Biochemist: A phenylalanine near the N terminus of our target, a bacterial cytotoxin, sits on a strand amid a site that also takes in helices and loops. The binder is a nanobody, numbered sequentially rather than by an antibody scheme.

The target sequence is: MIFQRAERFVEAYDALPTFIRKKVEKALLLFEQNPRHPSLHVEKIDFARNIWSARVDLNHRFTFQWISGGIHLRNVGTHQAAYRKP

The starting nanobody is: ELQLVESGGGLVQAGGSLTVSCAASGRTISTYQMGWSRQAPGKERELVAVILPDGWAFYADTVKGRFTISRDNAKNTLYLQMNSLKPEDTAMYYCAAMREDGGTWGYWGQGTQVTVSG

Predicted complex (target, then binder):
Amino acid sequence: MIFQRAERFVEAYDALPTFIRKKVEKALLLFEQNPRHPSLHVEKIDFARNIWSARVDLNHRFTFQWISGGIHLRNVGTHQAAYRKP
Amino acid sequence: ELQLVESGGGLVQAGGSLTVSCAASGRTISTYQMGWSRQAPGKERELVAVILPDGWAFYADTVKGRFTISRDNAKNTLYLQMNSLKPEDTAMYYCAAMREDGGTWGYWGQGTQVTVSG
């Protein structure tokens, strides 16, 4: 699938510790292969804007919107940070 | 139609380095999401590196810090620089491009064999 990045995602990703960035990359590769994988815990979090989230680890998630042929990545961070600004 | 041909594979000692190349023809790769996958005997194919049209790259845990994906749009060529090679990196390496509709990795090369000994 195609991945696109919002500027906010780029900034948030670059601010993460290196070990969390590594987990984000692992989650994106898993998402590319199987977005329905149980470990990703994909859920819709904003019905009006059609925004979804997926799990990076116990404490971190990324947010996205579905687009034709892929996803638009919106934000990444702690569960609270990602859900506050999805 | 976009065609991909890998080259640069070979035998290398553990700890060594190797660059594999993917020459593209028929279309330019500058707007494509590109990737490298590998398959060892008896194993499933593993996507190891992805590069977006904007140049952002990300890697599987198994190769992060050792492998670098890059693209030369002027030569219409994708590269995978592999450093600190290990015997477990032994595999057939495949270049791939995402289809224009984004649904699948729809363009594949025939692969180039990388064998890491010692």

How do they meet?

Structural biologist: All structures and outcomes here are computed, with no experiment behind them. That phenylalanine, target Phe3, lies against the binder's Leu52 and Phe58 in CDR2. CDR1 and CDR3 reach the target's N terminus, while framework residues rest on its helical Lys22, Lys26 and Leu29. This design is our initial reference.

Biochemist: What happens with binder Gln33 to Ile?

Structural biologist: Gln33, in CDR1, hydrogen-bonds to the backbone of target Met1 and Phe3. The variant ranks far worse, and no reliable complex emerges. An isoleucine side chain cannot make hydrogen bonds, so it probably leaves those backbone groups without a partner.

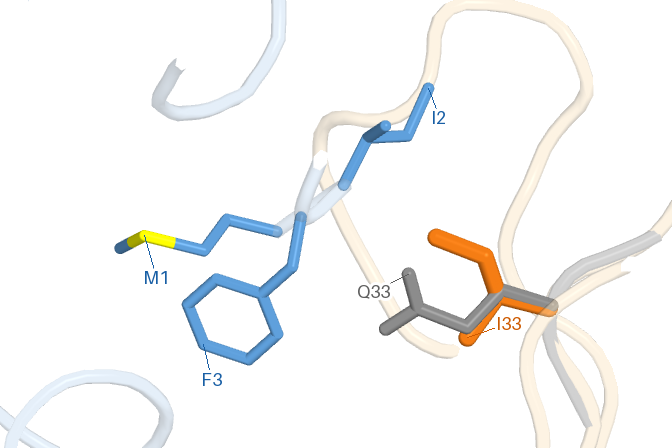
Binder Gln33 to Ile beside target Met1, Ile2 and Phe3, with the old side chain gray, the new one orange and target residues blue. Each close-up shows one of several predicted models, with close polar atoms joined by dashes; some don't hold up in repeat predictions, and the text doesn't count them.

Biochemist: And Tyr59 to Val together with Gly102 to Ala?

Structural biologist: Tyr59, in CDR2, hydrogen-bonds through its backbone to target Glu25. Gly102, in CDR3, grazes target Met1, Ile2 and Gly69. The pair brings a large predicted loss and leaves the binder's placement uncertain. Either substitution might shift the local backbone, but this variant cannot separate them.

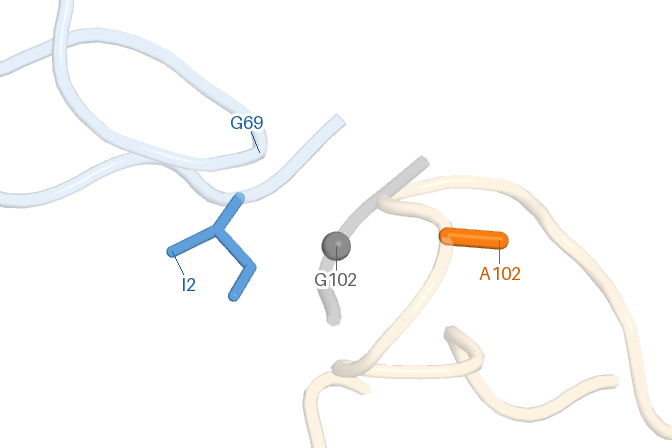
Binder Gly102 to Ala near target Ile2 and Gly69.

Biochemist: What about Trp56 to Asp with Gly102 to Val?

Structural biologist: Trp56, in CDR2, nestles among target Arg5, Phe9, Tyr13 and Leu28, whereas Gly102 only skims the surface. The combination is predicted to diminish binding sharply, with no dependable pose. A small, charged aspartate seems ill suited to that largely hydrophobic pocket, though the valine may contribute.

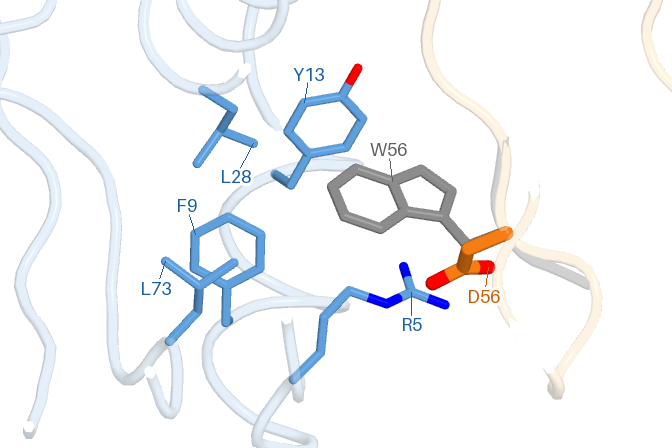
Binder Trp56 to Asp among target Arg5, Phe9, Tyr13 and Leu28.

Biochemist: How does Gln33 to Ala fare?

Structural biologist: This removes the amide that bonds to the target's Met1 and Phe3 backbone. It ranks far lower, without a settled pose. Alanine is unlikely to crowd anything, so the missing hydrogen bonds are the simplest explanation for both this and the isoleucine result.

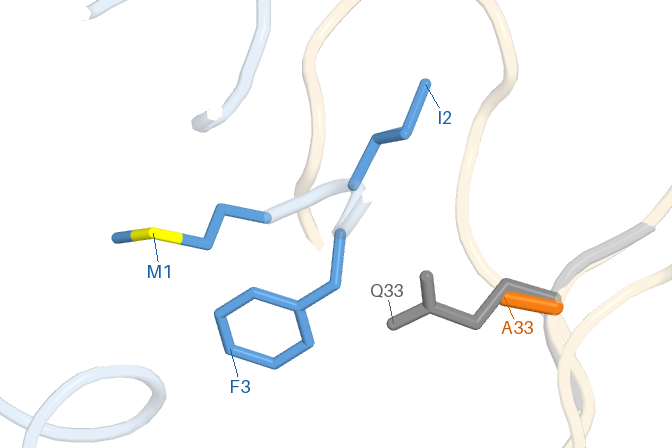
Binder Gln33 to Ala beside target Met1, Ile2 and Phe3.

Biochemist: Take Gly102 to Phe with Trp105 to Asn.

Structural biologist: Both lie in CDR3. Gly102 brushes the target's N terminus and Gly69, and Trp105 leans on and hydrogen-bonds to target Glu32. The predicted effect is strongly negative, and the docking is unresolved. Asparagine may fall short of Glu32, or phenylalanine may distort the loop.

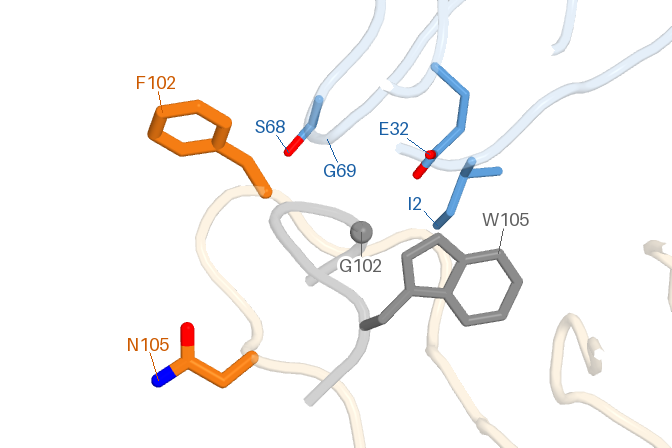
Binder Gly102 to Phe and Trp105 to Asn, with target Ile2, Glu32, Ser68 and Gly69.

Biochemist: What does Asp101 to Gly do?

Structural biologist: Asp101, also in CDR3, makes only glancing contact with target Ile2, Ser68 and Gly69. The variant ranks better and becomes the reference, so Gly101 carries forward. The glycine itself hardly meets the target, but binder Met98 now packs against target Ile2, and binder Gly103 forms a backbone-to-backbone hydrogen bond with target Gly69. Glycine's flexibility probably lets its neighbours settle closer.

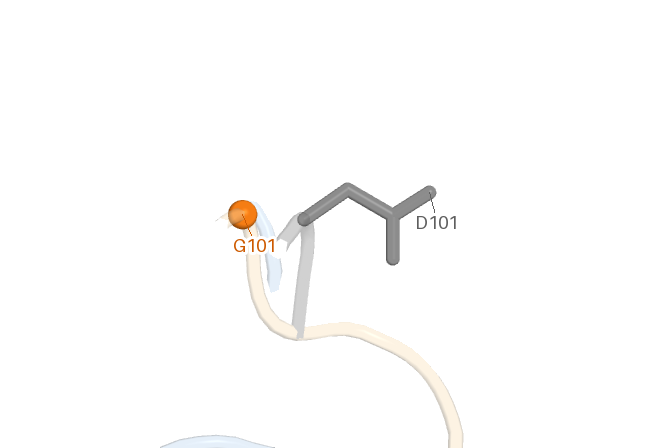
Binder Asp101 to Gly, with no target residue near enough to be drawn.

Biochemist: On that reference, what about Tyr59 to Val alone?

Structural biologist: Here Tyr59 only lightly touches target Glu25 and Leu29. The result is a large predicted loss, with no trustworthy pose. Such faint contacts don't explain it, although a beta-branched valine might disturb the neighbouring CDR2 residues.

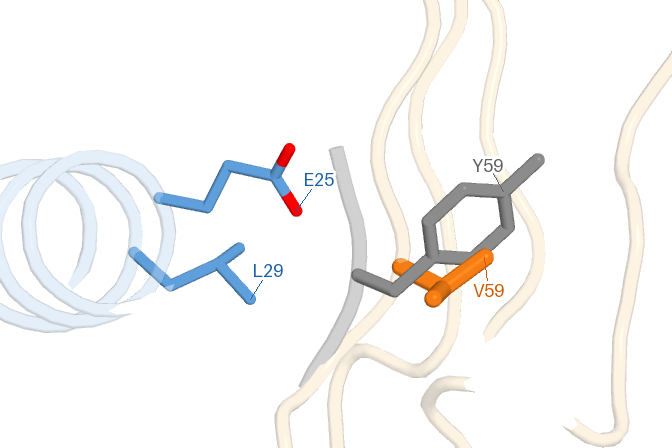
Binder Tyr59 to Val near target Glu25 and Leu29.

Biochemist: And Trp56 to Phe?

Structural biologist: The tryptophan occupies the pocket formed by target Arg5, Phe9, Tyr13 and Leu28. This variant ranks far worse and cannot be placed with confidence. In this reference, keeping an aromatic ring is not enough, perhaps because the smaller one covers less surface.

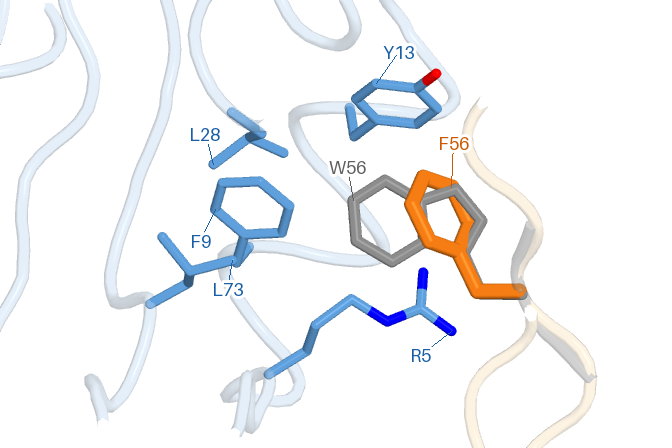
Binder Trp56 to Phe among target Arg5, Phe9, Tyr13 and Leu28.

Biochemist: How about Trp56 to Lys?

Structural biologist: It replaces the indole in that same pocket, and is predicted to diminish binding greatly. No clear pose remains. A flexible, charged chain presumably replaces a flat ring poorly, especially beside the positive charge of target Arg5.

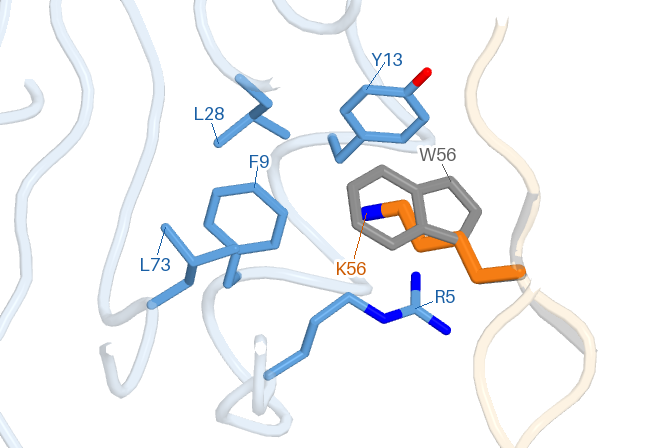
Binder Trp56 to Lys among target Arg5, Phe9, Tyr13 and Leu28.

Biochemist: What follows from Arg99 to Glu with Gly103 to Arg?

Structural biologist: In CDR3, Arg99 just reaches target Ile2, and Gly103 makes the backbone bond to target Gly69. The variant ranks lower. Glu99 has no consistent target contact, while Arg103 rests against Gly69 and makes its backbone bond to target Met1 instead. The loop may be seated less favorably, though the charge reversal could also matter.

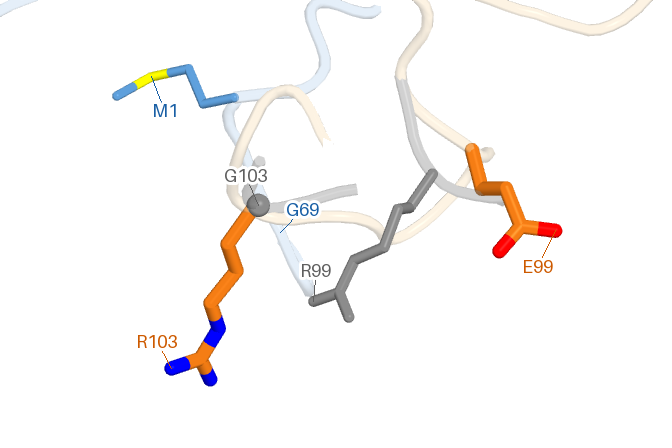
Binder Gly103 to Arg and Arg99 to Glu, with target Met1 and Gly69.

Biochemist: And Gln33 to Asn with Trp56 to Phe?

Structural biologist: In this reference Gln33 contacts target Ile2 besides bonding to the Met1 and Phe3 backbone, and Trp56 fills its pocket. The predicted loss is large, with no credible complex. Asparagine's amide may not reach far enough, but Phe56 alone already causes a large loss, so its share is unknown.

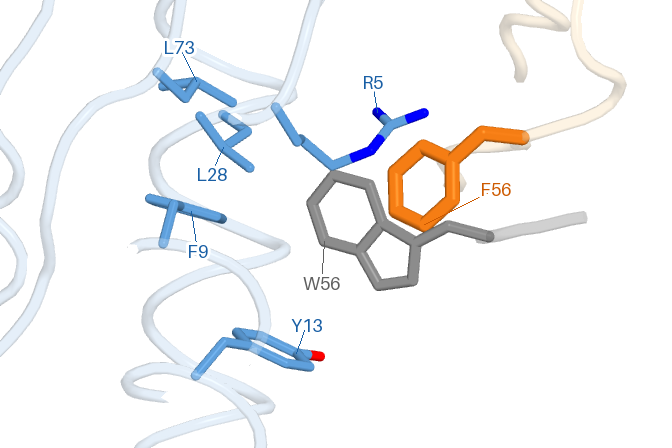
Binder Trp56 to Phe beside target Arg5, Phe9, Tyr13 and Leu28.

Biochemist: What about Trp56 to Tyr?

Structural biologist: The ring lying against target Arg5, Phe9, Tyr13 and Leu28 becomes a phenol. This ranks far lower, and its binding mode is undefined. Tyrosine has a different outline from tryptophan, and its hydroxyl may be costly to bury there.

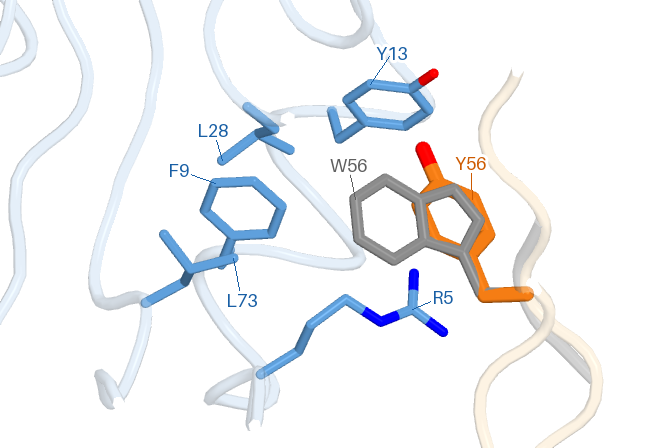
Binder Trp56 to Tyr among target Arg5, Phe9, Tyr13 and Leu28.

Biochemist: Consider Leu52 to Val with Tyr59 to Leu.

Structural biologist: Leu52 presses on target Phe3, and Tyr59 skims target Glu25 and Leu29. The predicted effect is strongly negative, with no reliable geometry to inspect. The shorter valine might lose touch with Phe3, or position 59 might disfavor aliphatic side chains.

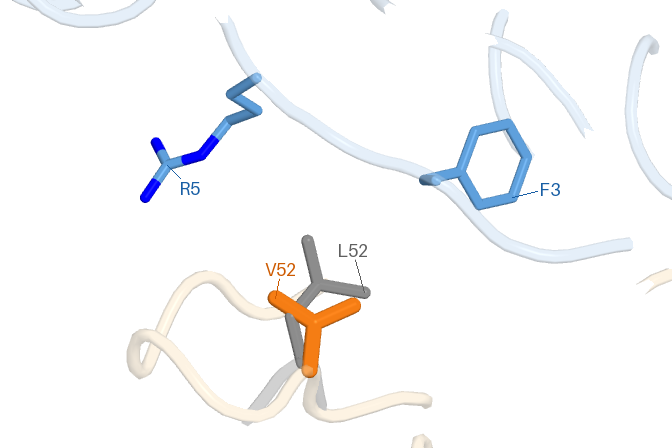
Binder Leu52 to Val beside target Phe3 and Arg5.

Biochemist: How does Tyr59 to Arg compare?

Structural biologist: The tyrosine has only its marginal contacts with target Glu25 and Leu29. The variant ranks about the same, so the reference stays. Arg59 makes a backbone hydrogen bond and a salt bridge to Glu25. The cost of ordering and desolvating a long, charged side chain may cancel their benefit.

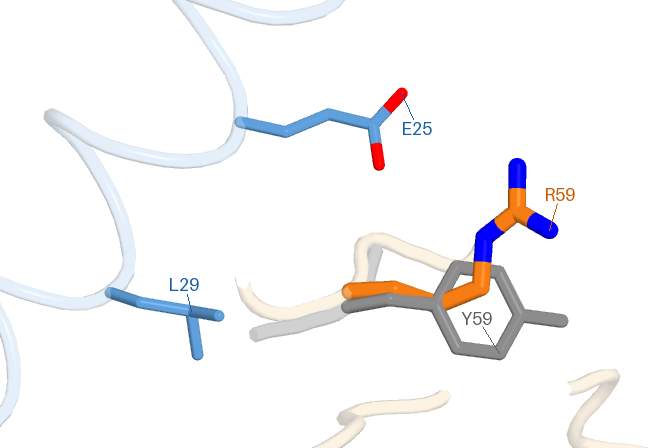
Binder Tyr59 to Arg near target Glu25 and Leu29.

Biochemist: And Gln33 to Trp with Tyr59 to Phe?

Structural biologist: Gln33 holds the target's N-terminal backbone, while Tyr59 grazes target Glu25 and Leu29. Together they are predicted to diminish binding severely, leaving no convincing pose. Losing the glutamine is a plausible cause, given the single substitutions there, but the effect of removing the tyrosine hydroxyl is not isolated.

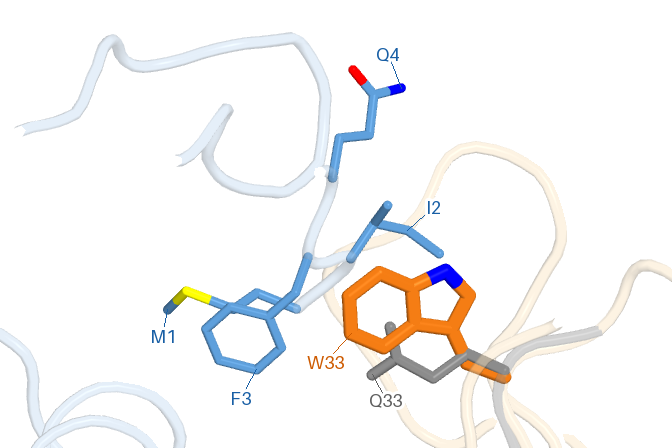
Binder Gln33 to Trp beside target Met1, Ile2, Phe3 and Gln4.

Biochemist: What about Gln33 to Arg?

Structural biologist: The glutamine bonds to target Met1 and Phe3 and lies against Ile2. The variant ranks far worse, with its placement uncertain. Arginine's side chain is longer and only donates hydrogen bonds, whereas an amide also accepts them, so it probably cannot pair with that backbone in the same way.

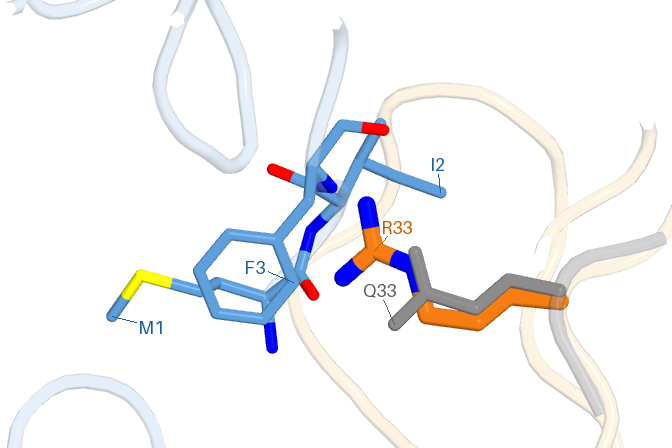
Binder Gln33 to Arg beside target Met1, Ile2 and Phe3.

Biochemist: And Phe58 to Tyr?

Structural biologist: Phe58 sits between target Phe3 on the strand and Glu25, Leu28 and Leu29 on a helix. There is a large predicted loss and no well-defined complex. Only a hydroxyl is added, which suggests that this spot lacks either room or a polar partner for it.

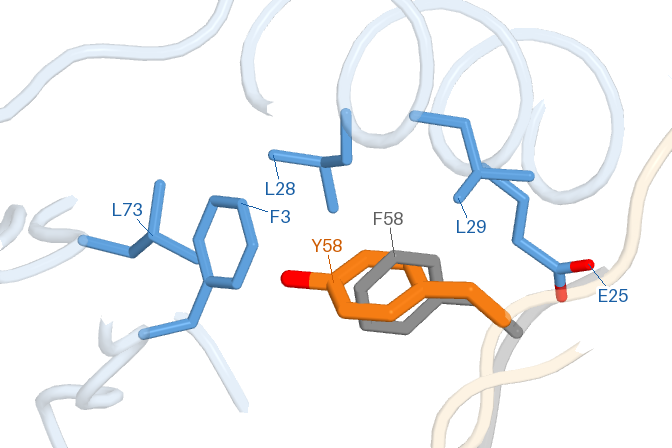
Binder Phe58 to Tyr among target Phe3, Glu25, Leu28 and Leu29.

Biochemist: What happens with Trp56 to Phe and Tyr59 to His?

Structural biologist: Trp56 contacts target Arg5, Phe9, Tyr13 and Leu28, and Tyr59 brushes target Glu25 and Leu29. The pair is predicted to boost binding greatly and becomes the reference. Phe56 keeps the packing with Arg5, Tyr13 and Leu28, though not Phe9. His59 hydrogen-bonds to Glu25 through both backbone and side chain.

Since Phe56 ranks far worse alongside Tyr59, its effect depends on position 59. Perhaps histidine anchors CDR2 so that the smaller ring seats well. No variant has His59 alone, so whether Phe56 helps or is merely tolerated remains open.

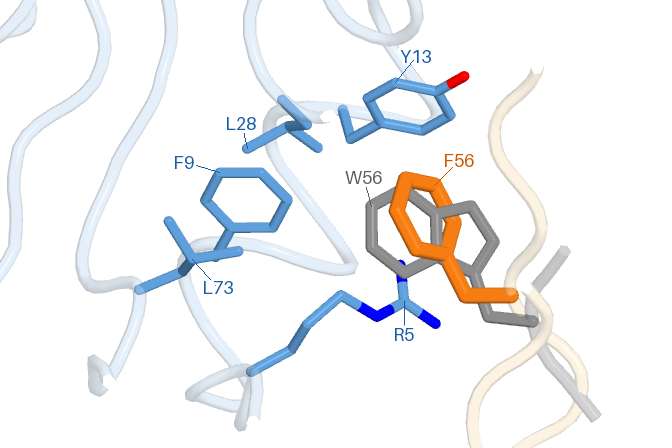
Binder Trp56 to Phe with target Arg5, Phe9, Tyr13 and Leu28.

Biochemist: Which design ranks highest overall?

Structural biologist: That one, carrying Asp101 to Gly, Trp56 to Phe and Tyr59 to His. It ranks far better than the start, with a confidently predicted interface.

Its sequence is: ELQLVESGGGLVQAGGSLTVSCAASGRTISTYQMGWSRQAPGKERELVAVILPDGFAFHADTVKGRFTISRDNAKNTLYLQMNSLKPEDTAMYYCAAMREGGGTWGYWGQGTQVTVSG

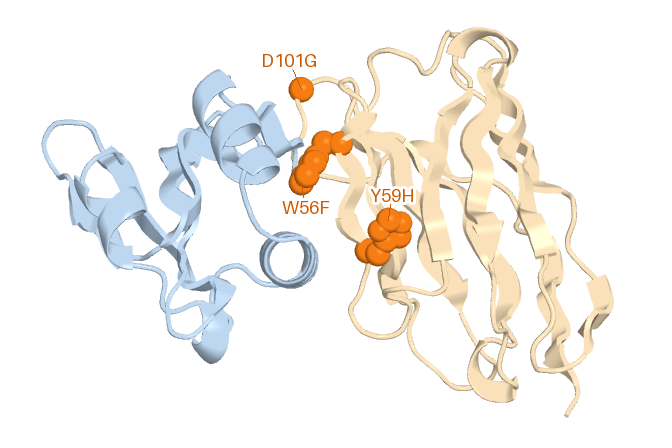
The whole final complex, with the target pale blue, the binder pale orange and side chains that differ from the start as orange spheres.

Biochemist: So what does this target want from a binder?

Structural biologist: The predictions favor a hydrophobic CDR2 core, with binder Leu52 and Phe58 against target Phe3 and an aromatic at 56 against target Tyr13 and Leu28. The best combination pairs Phe56 with His59, which bonds to target Glu25. With Tyr59 retained, tryptophan is preferred at 56.

They also favor hydrogen bonds to the target's backbone, from the amide of binder Gln33 and from binder Gly103, apparently helped by a flexible Gly101. Around these, binder Asp54 and Asp61 form salt bridges with target Arg5 and Lys26, and binder Trp105 bonds to target Glu32, though no variant isolates their value.

The predictions argue against replacing Gln33, adding a hydroxyl at 58, putting a charge or tyrosine at 56, or using valine at 59. They favor choosing positions 56 and 59 together, since a ring that ranks poorly with one partner can rank best with another.